The target was the HTH-type transcriptional repressor NsrR from Bacteroidota.

Target sequence: MLSKTCEYALRAMIYIAQQSRDGSMINIKEVAGKINSPELFIGKILQGLSKQGFLQSSKGRYGGFYISDDDARHSLADIITAIDGDKMFQGCGLGLAFCSETNPCPIHNTYKEARDQLQEIYGKTTLSQFRIENSMEKLQLRRE

Starting binder: LSRKRLRRIAKRALRAYLRRNGGTLDPDDDDFFDFVTAFADETGEDLAEIYFLFLEVFKELNQ

Backbone model:
């Protein structure tokens, strides 16, 4: 299960990836508006991700964020791991301290199958896919 | 940590923060963000969950 912080981060990164494909800088007010987030909150999250190498940032009044071609090779799973760690991809389905192949919990095999499918979905979805898809002219990144 | 216990601890922490800051909360203040981050780290809770919890608790304290 994604943390709420990670949910905001993923939506912001997807939007920036789409909007910055021409090299345009995207200001924090625009990002916050598109994902329905307070500006400072998402700004701090994005600054943290930038320091970890997931996107580029520039300071000042004319500053903003963009995702370079190299940044766009990151998967959504990479972003999730950077924020939440491996809990979603390695955690126990019953909340035991760790997942064990040699001493599994009662639902391990069935839960592992679902968890591996989630890892495949997020691991195969790169930011570059949102730069190429013209059918996503208006992304649903917030609800009214 | 139960949701009720977390909220109770958060109310206490927010009151202490407000005493240090003249009784006001500015969501865009870096000191507030640092306070939120420290509380999230100490409790092991998600940053966004804590950020919005404090905003919710602040509204309650002002009713």
């Amino acid at each position: 299960m994604l943390s709420k912080t990670c949910e905001y981060a993923l939506r912001a990164m997807i939007y920036i990836a789409q909007q910055s494909r021409d090299g345009s800088m995207i200001n924090i007010k625009e990002v916050a508006g598109k994902i329905n987030s307070p500006e400072l909150f998402i700004g701090k999250i994005l600054q943290g991700l930038s320091k970890q190498g997931f996107l580029q940032s520039s300071k000042g009044r004319y500053g903003g964020f963009y995702i370079s071609d190299d940044d766009a090779r990151h998967s959504l799973a990479d972003i999730i791991t950077a924020i939440d760690g491996d809990k979603m991809f390695q955690g126990c389905g019953l909340g035991l301290a760790f997942c064990s192949e040699t001493n599994p919990c009662p639902i391990h095999n069935t839960y592992k199958e679902a968890r591996d499918q989630l890892q495949e979905i997020y691991g195969k979805t790169t930011l570059s896919q949102f730069r190429i898809e013209n059918s996503m002219e208006k992304l649903q990144l917030r609800r009214e | 940590l139960s949701r009720k216990r977390l909220r109770r601890i958060a109310k206490r922490a927010l009151r202490a923060y407000l005493r240090r800051n003249g009784g006001t909360l500015d969501p865009d203040d870096d000191d507030f963000f640092d306070f939120v981050t420290a509380f999230a780290d100490e409790t092991g809770e998600d940053l966004a969950e804590i950020y919005f919890l404090f905003l919710e608790v602040f509204k309650e304290l002002n009713q």

All structures and binding effects described here came from computation, and none was measured.

The first mutant combined D46→Y, in a binder loop, with F52→R, in helix 3, and its predicted binding was far weaker than the starting design's. D46 had hydrogen-bonded to the target's S3 and T5, while F52 had lain against its Y8 and P38. The mutant could not be placed on the target with confidence. Either mutation could have been responsible, and the starting design remained the template.

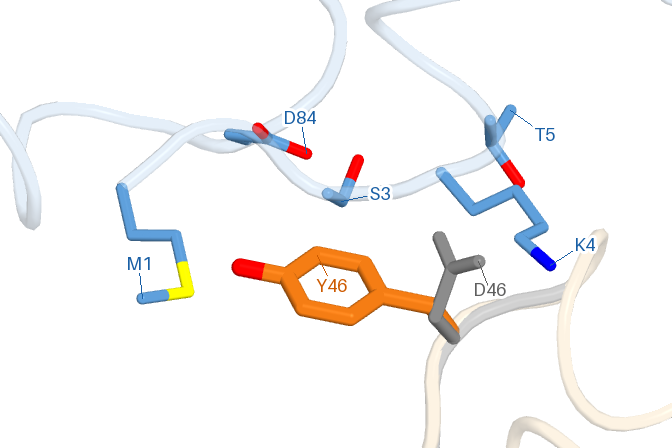
D46→Y laid onto the earlier pose near target S3, K4 and T5, with the old side chain gray, the new one orange and target residues blue. Throughout, dashed lines are the polar contacts of just the one model drawn; a bond that most other predictions lack is treated as absent in the text.

The Y51→M variant, altered in helix 3, outperformed the template in predicted binding. Tyrosine had touched the target's P38 and F41, whereas methionine touched only F41. A shorter contact list did not explain the gain, though a flexible chain may have fitted the target's ring more comfortably. This mutant became the template.

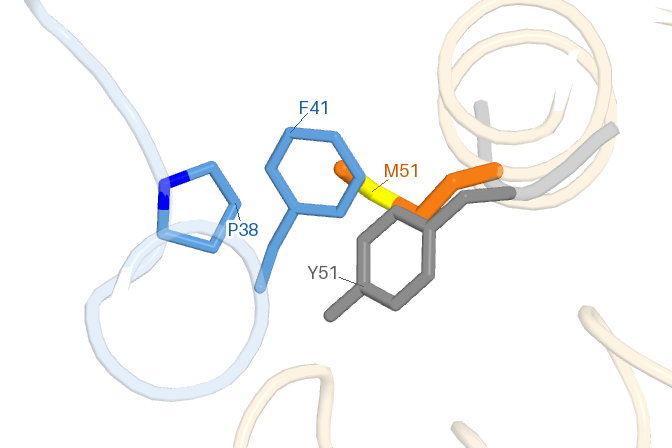
Y51→M beside target P38 and F41.

F33→Y, in helix 2, was expected to improve binding. Tyrosine kept phenylalanine's packing against the target's F41 and K44 and also reached L40, so broader coverage of this patch was a plausible cause. Elsewhere, binder D46 lost its hydrogen bond to target S3, binder F52 lost touch with target K4, and binder D28 came near the like-charged target E39. The mutation was carried forward.

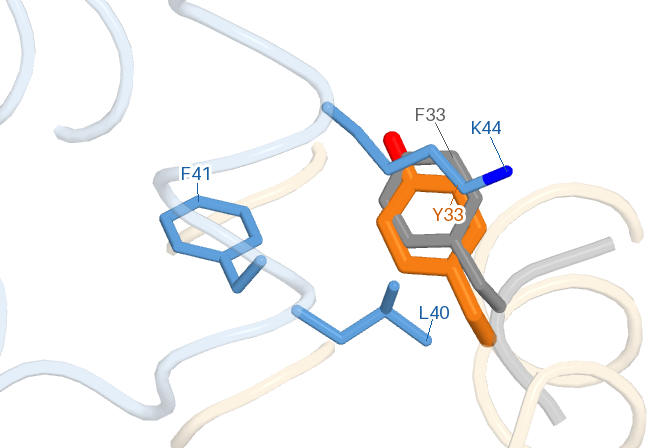
F33→Y with target L40, F41 and K44.

Against the template, P27→G with D30→G gave far weaker predicted binding, and the pair was dropped. P27, in a loop, had rested on the target's P38, and D30, in helix 2, had formed a salt bridge with its K44. No reliable pose emerged. Two glycines removed both side chains and may also have loosened the backbone, but their effects could not be separated.

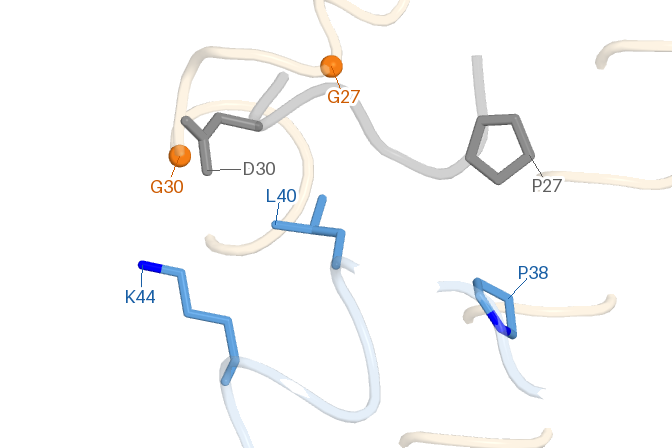
P27→G and D30→G near target P38, L40 and K44.

The loop variant D28→M fell far below the template in modelled binding. Aspartate had hydrogen-bonded to the backbone of the target's E39 and L40, and with methionine the binder had no dependable placement. A carboxylate can accept hydrogen bonds from the exposed amides at the start of a helix, a job for which methionine is poorly suited. Those bonds apparently mattered more than any repulsion from E39, and D28 stayed.

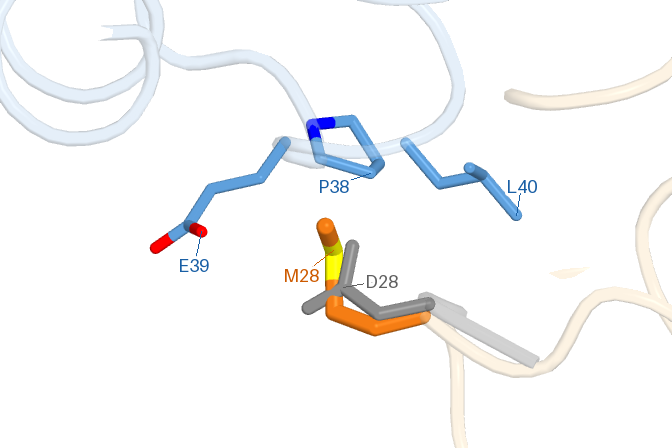
D28→M laid onto the earlier pose beside target P38, E39 and L40.

D30→E together with A48→G, in helix 3, was expected to strengthen binding. E30 gave up the salt bridge and only grazed the target's L40 and K44. G48 lost alanine's packing against target K4, T5 and F41 but kept the backbone hydrogen bond to T5. Nearby, binder D46 shifted its packing from target T5 to S3 and gained a hydrogen bond to the K4 backbone, while binder F52 regained contact with K4. Removing the methyl group may have let helix 3 settle better, although neither mutation could be credited alone. Both entered the template.

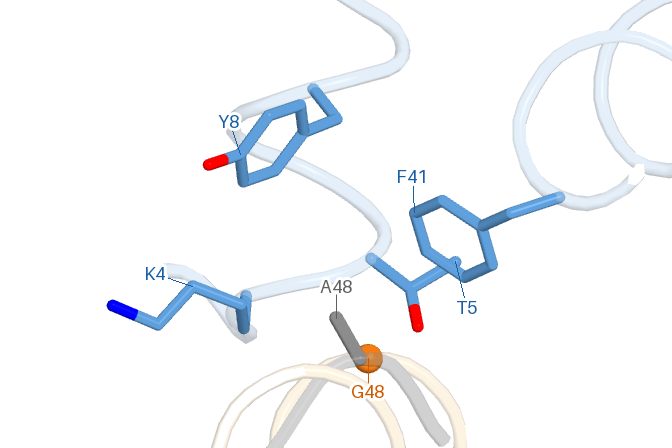
A48→G among target K4, T5, Y8 and F41.

F52→E was equivalent to the template in predicted binding. Phenylalanine had packed against the target's K4, Y8, P38 and F41. Glutamate still touched K4 and Y8, adding a salt bridge to the first and a hydrogen bond to the second, while binder M51 picked up P38. Polar bonds seemed to make up for the lost aromatic packing, but without a gain the template kept F52.

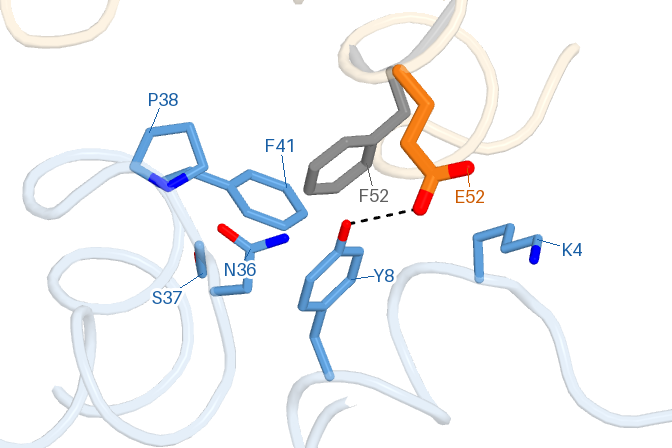
F52→E facing target K4, Y8, P38 and F41.

The variant carrying E30→P and F52→A underperformed the template in computed binding and was set aside. P30 leaned on the target's L40, while A52 retained only K4 from phenylalanine's partners. Unlike glutamate, alanine offered no polar bonds in exchange for the lost packing. That was a plausible cause, though proline could also have disturbed helix 2.

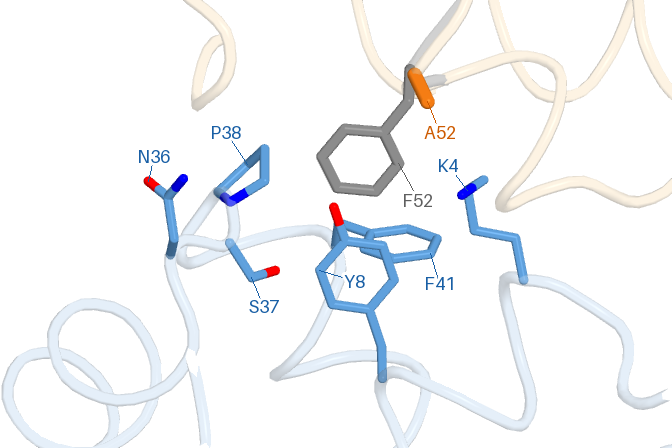
F52→A near target K4, Y8, P38 and F41.

E49→D, in helix 3, was expected to leave binding as it was. Aspartate touched the target's K4, as glutamate had, and added a hydrogen bond to its backbone. Binder D46 recovered its bond to target S3, while binder F52 lost contact with K4. These exchanges brought no net benefit, so E49 stayed.

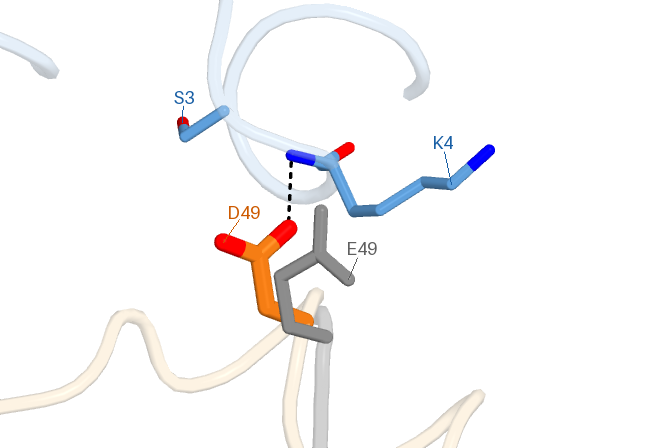
E49→D beside target S3 and K4.

Relative to the template, the loop mutation D29→F paired with E30→W bound far more weakly in the prediction. F29 merely brushed the target's L40, as aspartate had, and W30 now packed against L40 and K44. The contacts did not account for the drop. Replacing two acids with bulky rings might have changed the shape of this stretch of the binder, and neither was kept.

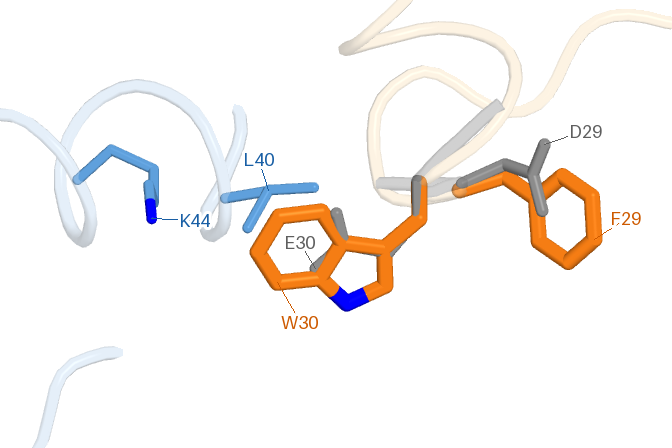
D29→F and E30→W near target L40 and K44.

The D28→E variant paralleled the template in predicted binding and was not adopted. Glutamate preserved the hydrogen bonds to the backbone of the target's E39 and L40, remained near the charge of E39, and added contact with P38. Set beside the methionine result, this suggested that the carboxylate mattered more than the exact length of the side chain.

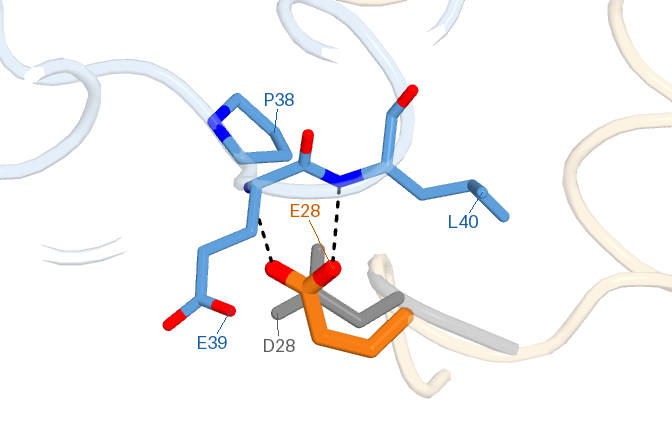
D28→E with target P38, E39 and L40.

E30→R was expected to make little difference to binding. Glutamate had scarcely reached the target's L40 and K44, and arginine put a positive charge close to that of K44. Binder M51 also gained contact with target P38. Tolerance of a charge reversal implied that position 30 contributed little electrostatically in this template, which kept E30.

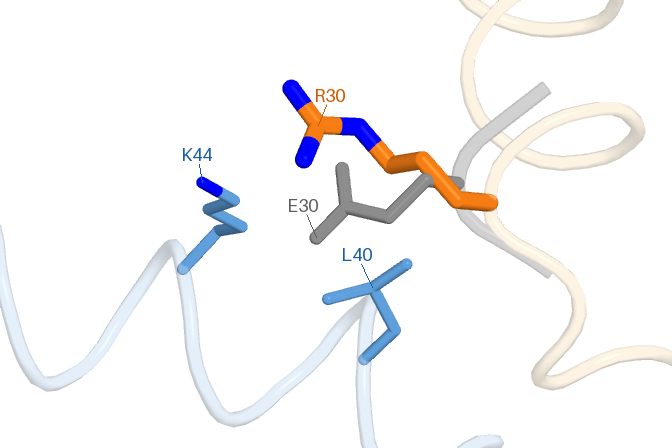
E30→R near target L40 and K44.

E49→F and the template came out level in predicted binding. Glutamate had packed against the target's K4, but the ring made only a glancing contact with it. There seemed to be little surface here for an aromatic group to cover, and the template was unchanged.

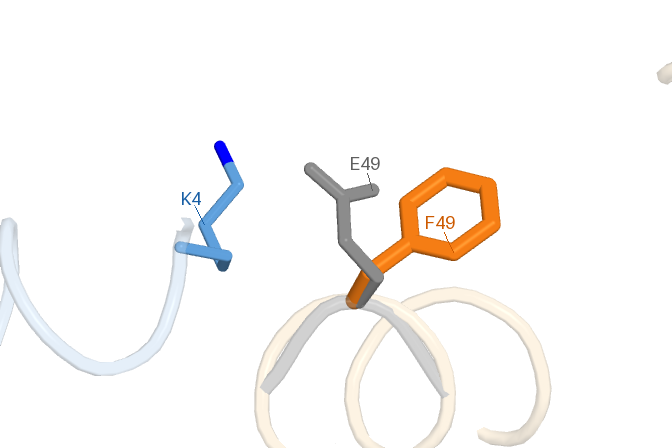
E49→F beside target K4.

The variant combining T24→I, in a loop, with F52→E matched the template's modelled binding. Neither residue at position 24 made lasting contact with the target. E52 again traded packing on the target's P38 and F41 for a salt bridge to K4 and a hydrogen bond to Y8. Since F52→E alone had behaved the same way, T24→I appeared neutral. Neither was carried forward.

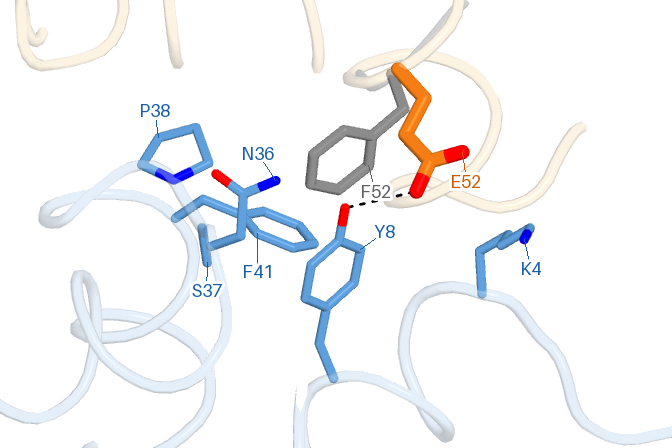
F52→E, from the double mutant, facing target K4, Y8, P38 and F41.

M51→L was expected to leave binding about the same. Leucine kept methionine's contact with the target's F41 and added P38. Tyrosine had touched both as well, so reaching P38 did not appear decisive, and the position seemed to prefer a nonaromatic hydrophobic chain. M51 remained.

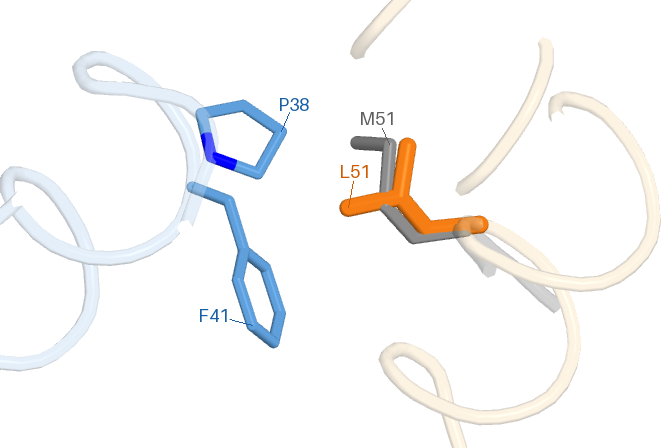
M51→L against target P38 and F41.

Compared with the template, D46→S was predicted to bind more weakly. Aspartate had packed against the target's S3 and hydrogen-bonded to T5 and to the backbone of K4 and T5. Serine hardly reached any of them. Being shorter and uncharged, it probably could not replace a carboxylate at the start of this target helix, and D46 was retained.

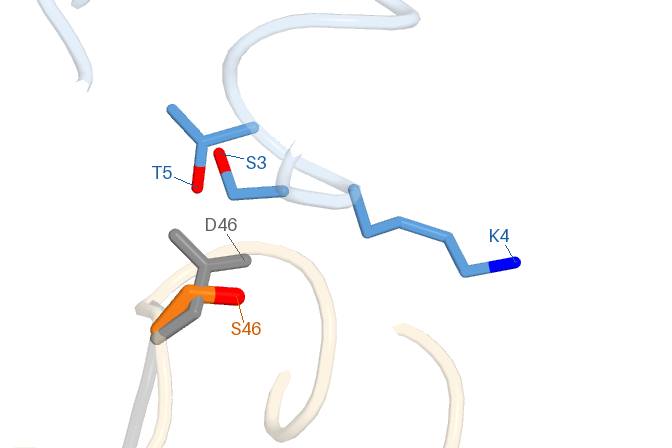
D46→S near target S3, K4 and T5.

The E49→T variant ran even with the template in computed binding and was not kept. Threonine only skimmed the target's K4, where glutamate had packed. Binder F52 also lost K4, while binder M51 gained target P38. The acid at position 49 appeared dispensable.

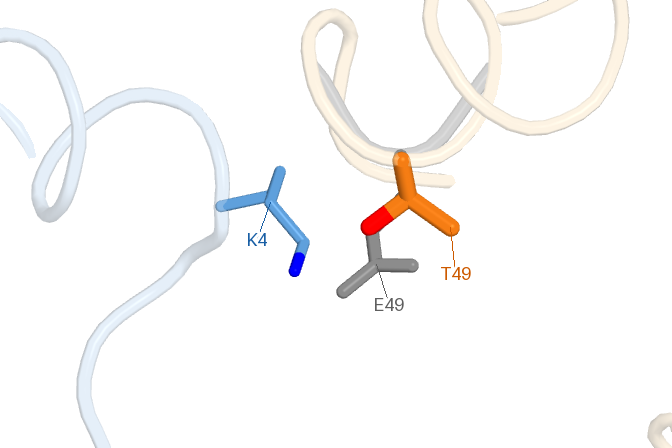
E49→T beside target K4.

E49→L was expected to have no real effect on binding. Leucine, too, exchanged glutamate's packing on the target's K4 for a faint touch. With acidic, polar, aromatic and aliphatic residues all faring alike, position 49 seemed peripheral, and the template stood.

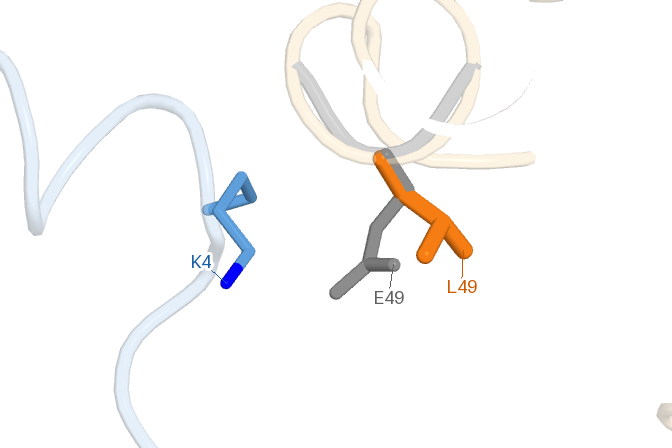
E49→L beside target K4.

The best design therefore carried D30→E, F33→Y, A48→G and Y51→M. Its predicted binding was far stronger than the starting design's, and its interface was modelled with confidence.

Final binder: LSRKRLRRIAKRALRAYLRRNGGTLDPDDEDFYDFVTAFADETGEDLGEIMFLFLEVFKELNQ

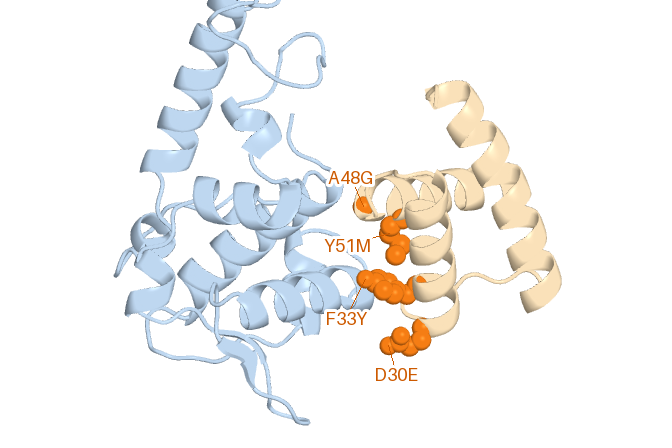
The final complex, with the target pale blue, the binder pale orange and the side chains that differ from the start as orange spheres.

For this target, the predictions favored two acidic anchors with hydrophobic packing between them. One was aspartate or glutamate at binder position 28, bonded to the backbone of target E39 and L40. The other was aspartate at binder position 46, bonded to target K4 and T5. Around the target's F41, the binder did best with tyrosine at 33 and methionine or leucine at 51, alongside L47, which was never varied. Binder position 52 accepted either phenylalanine for packing or glutamate for polar bonds to target K4 and Y8. Glycine at 48 was favored in combination with E30, while position 49 tolerated every residue tried and position 30 did not need a salt bridge.

The predictions argued most directly against giving up either anchoring carboxylate, as in D28→M or D46→S. On the less certain evidence of double mutants, they also disfavored glycines at 27 and 30, bulky rings at 29 and 30, proline at 30 with alanine at 52, and tyrosine at 46 with arginine at 52.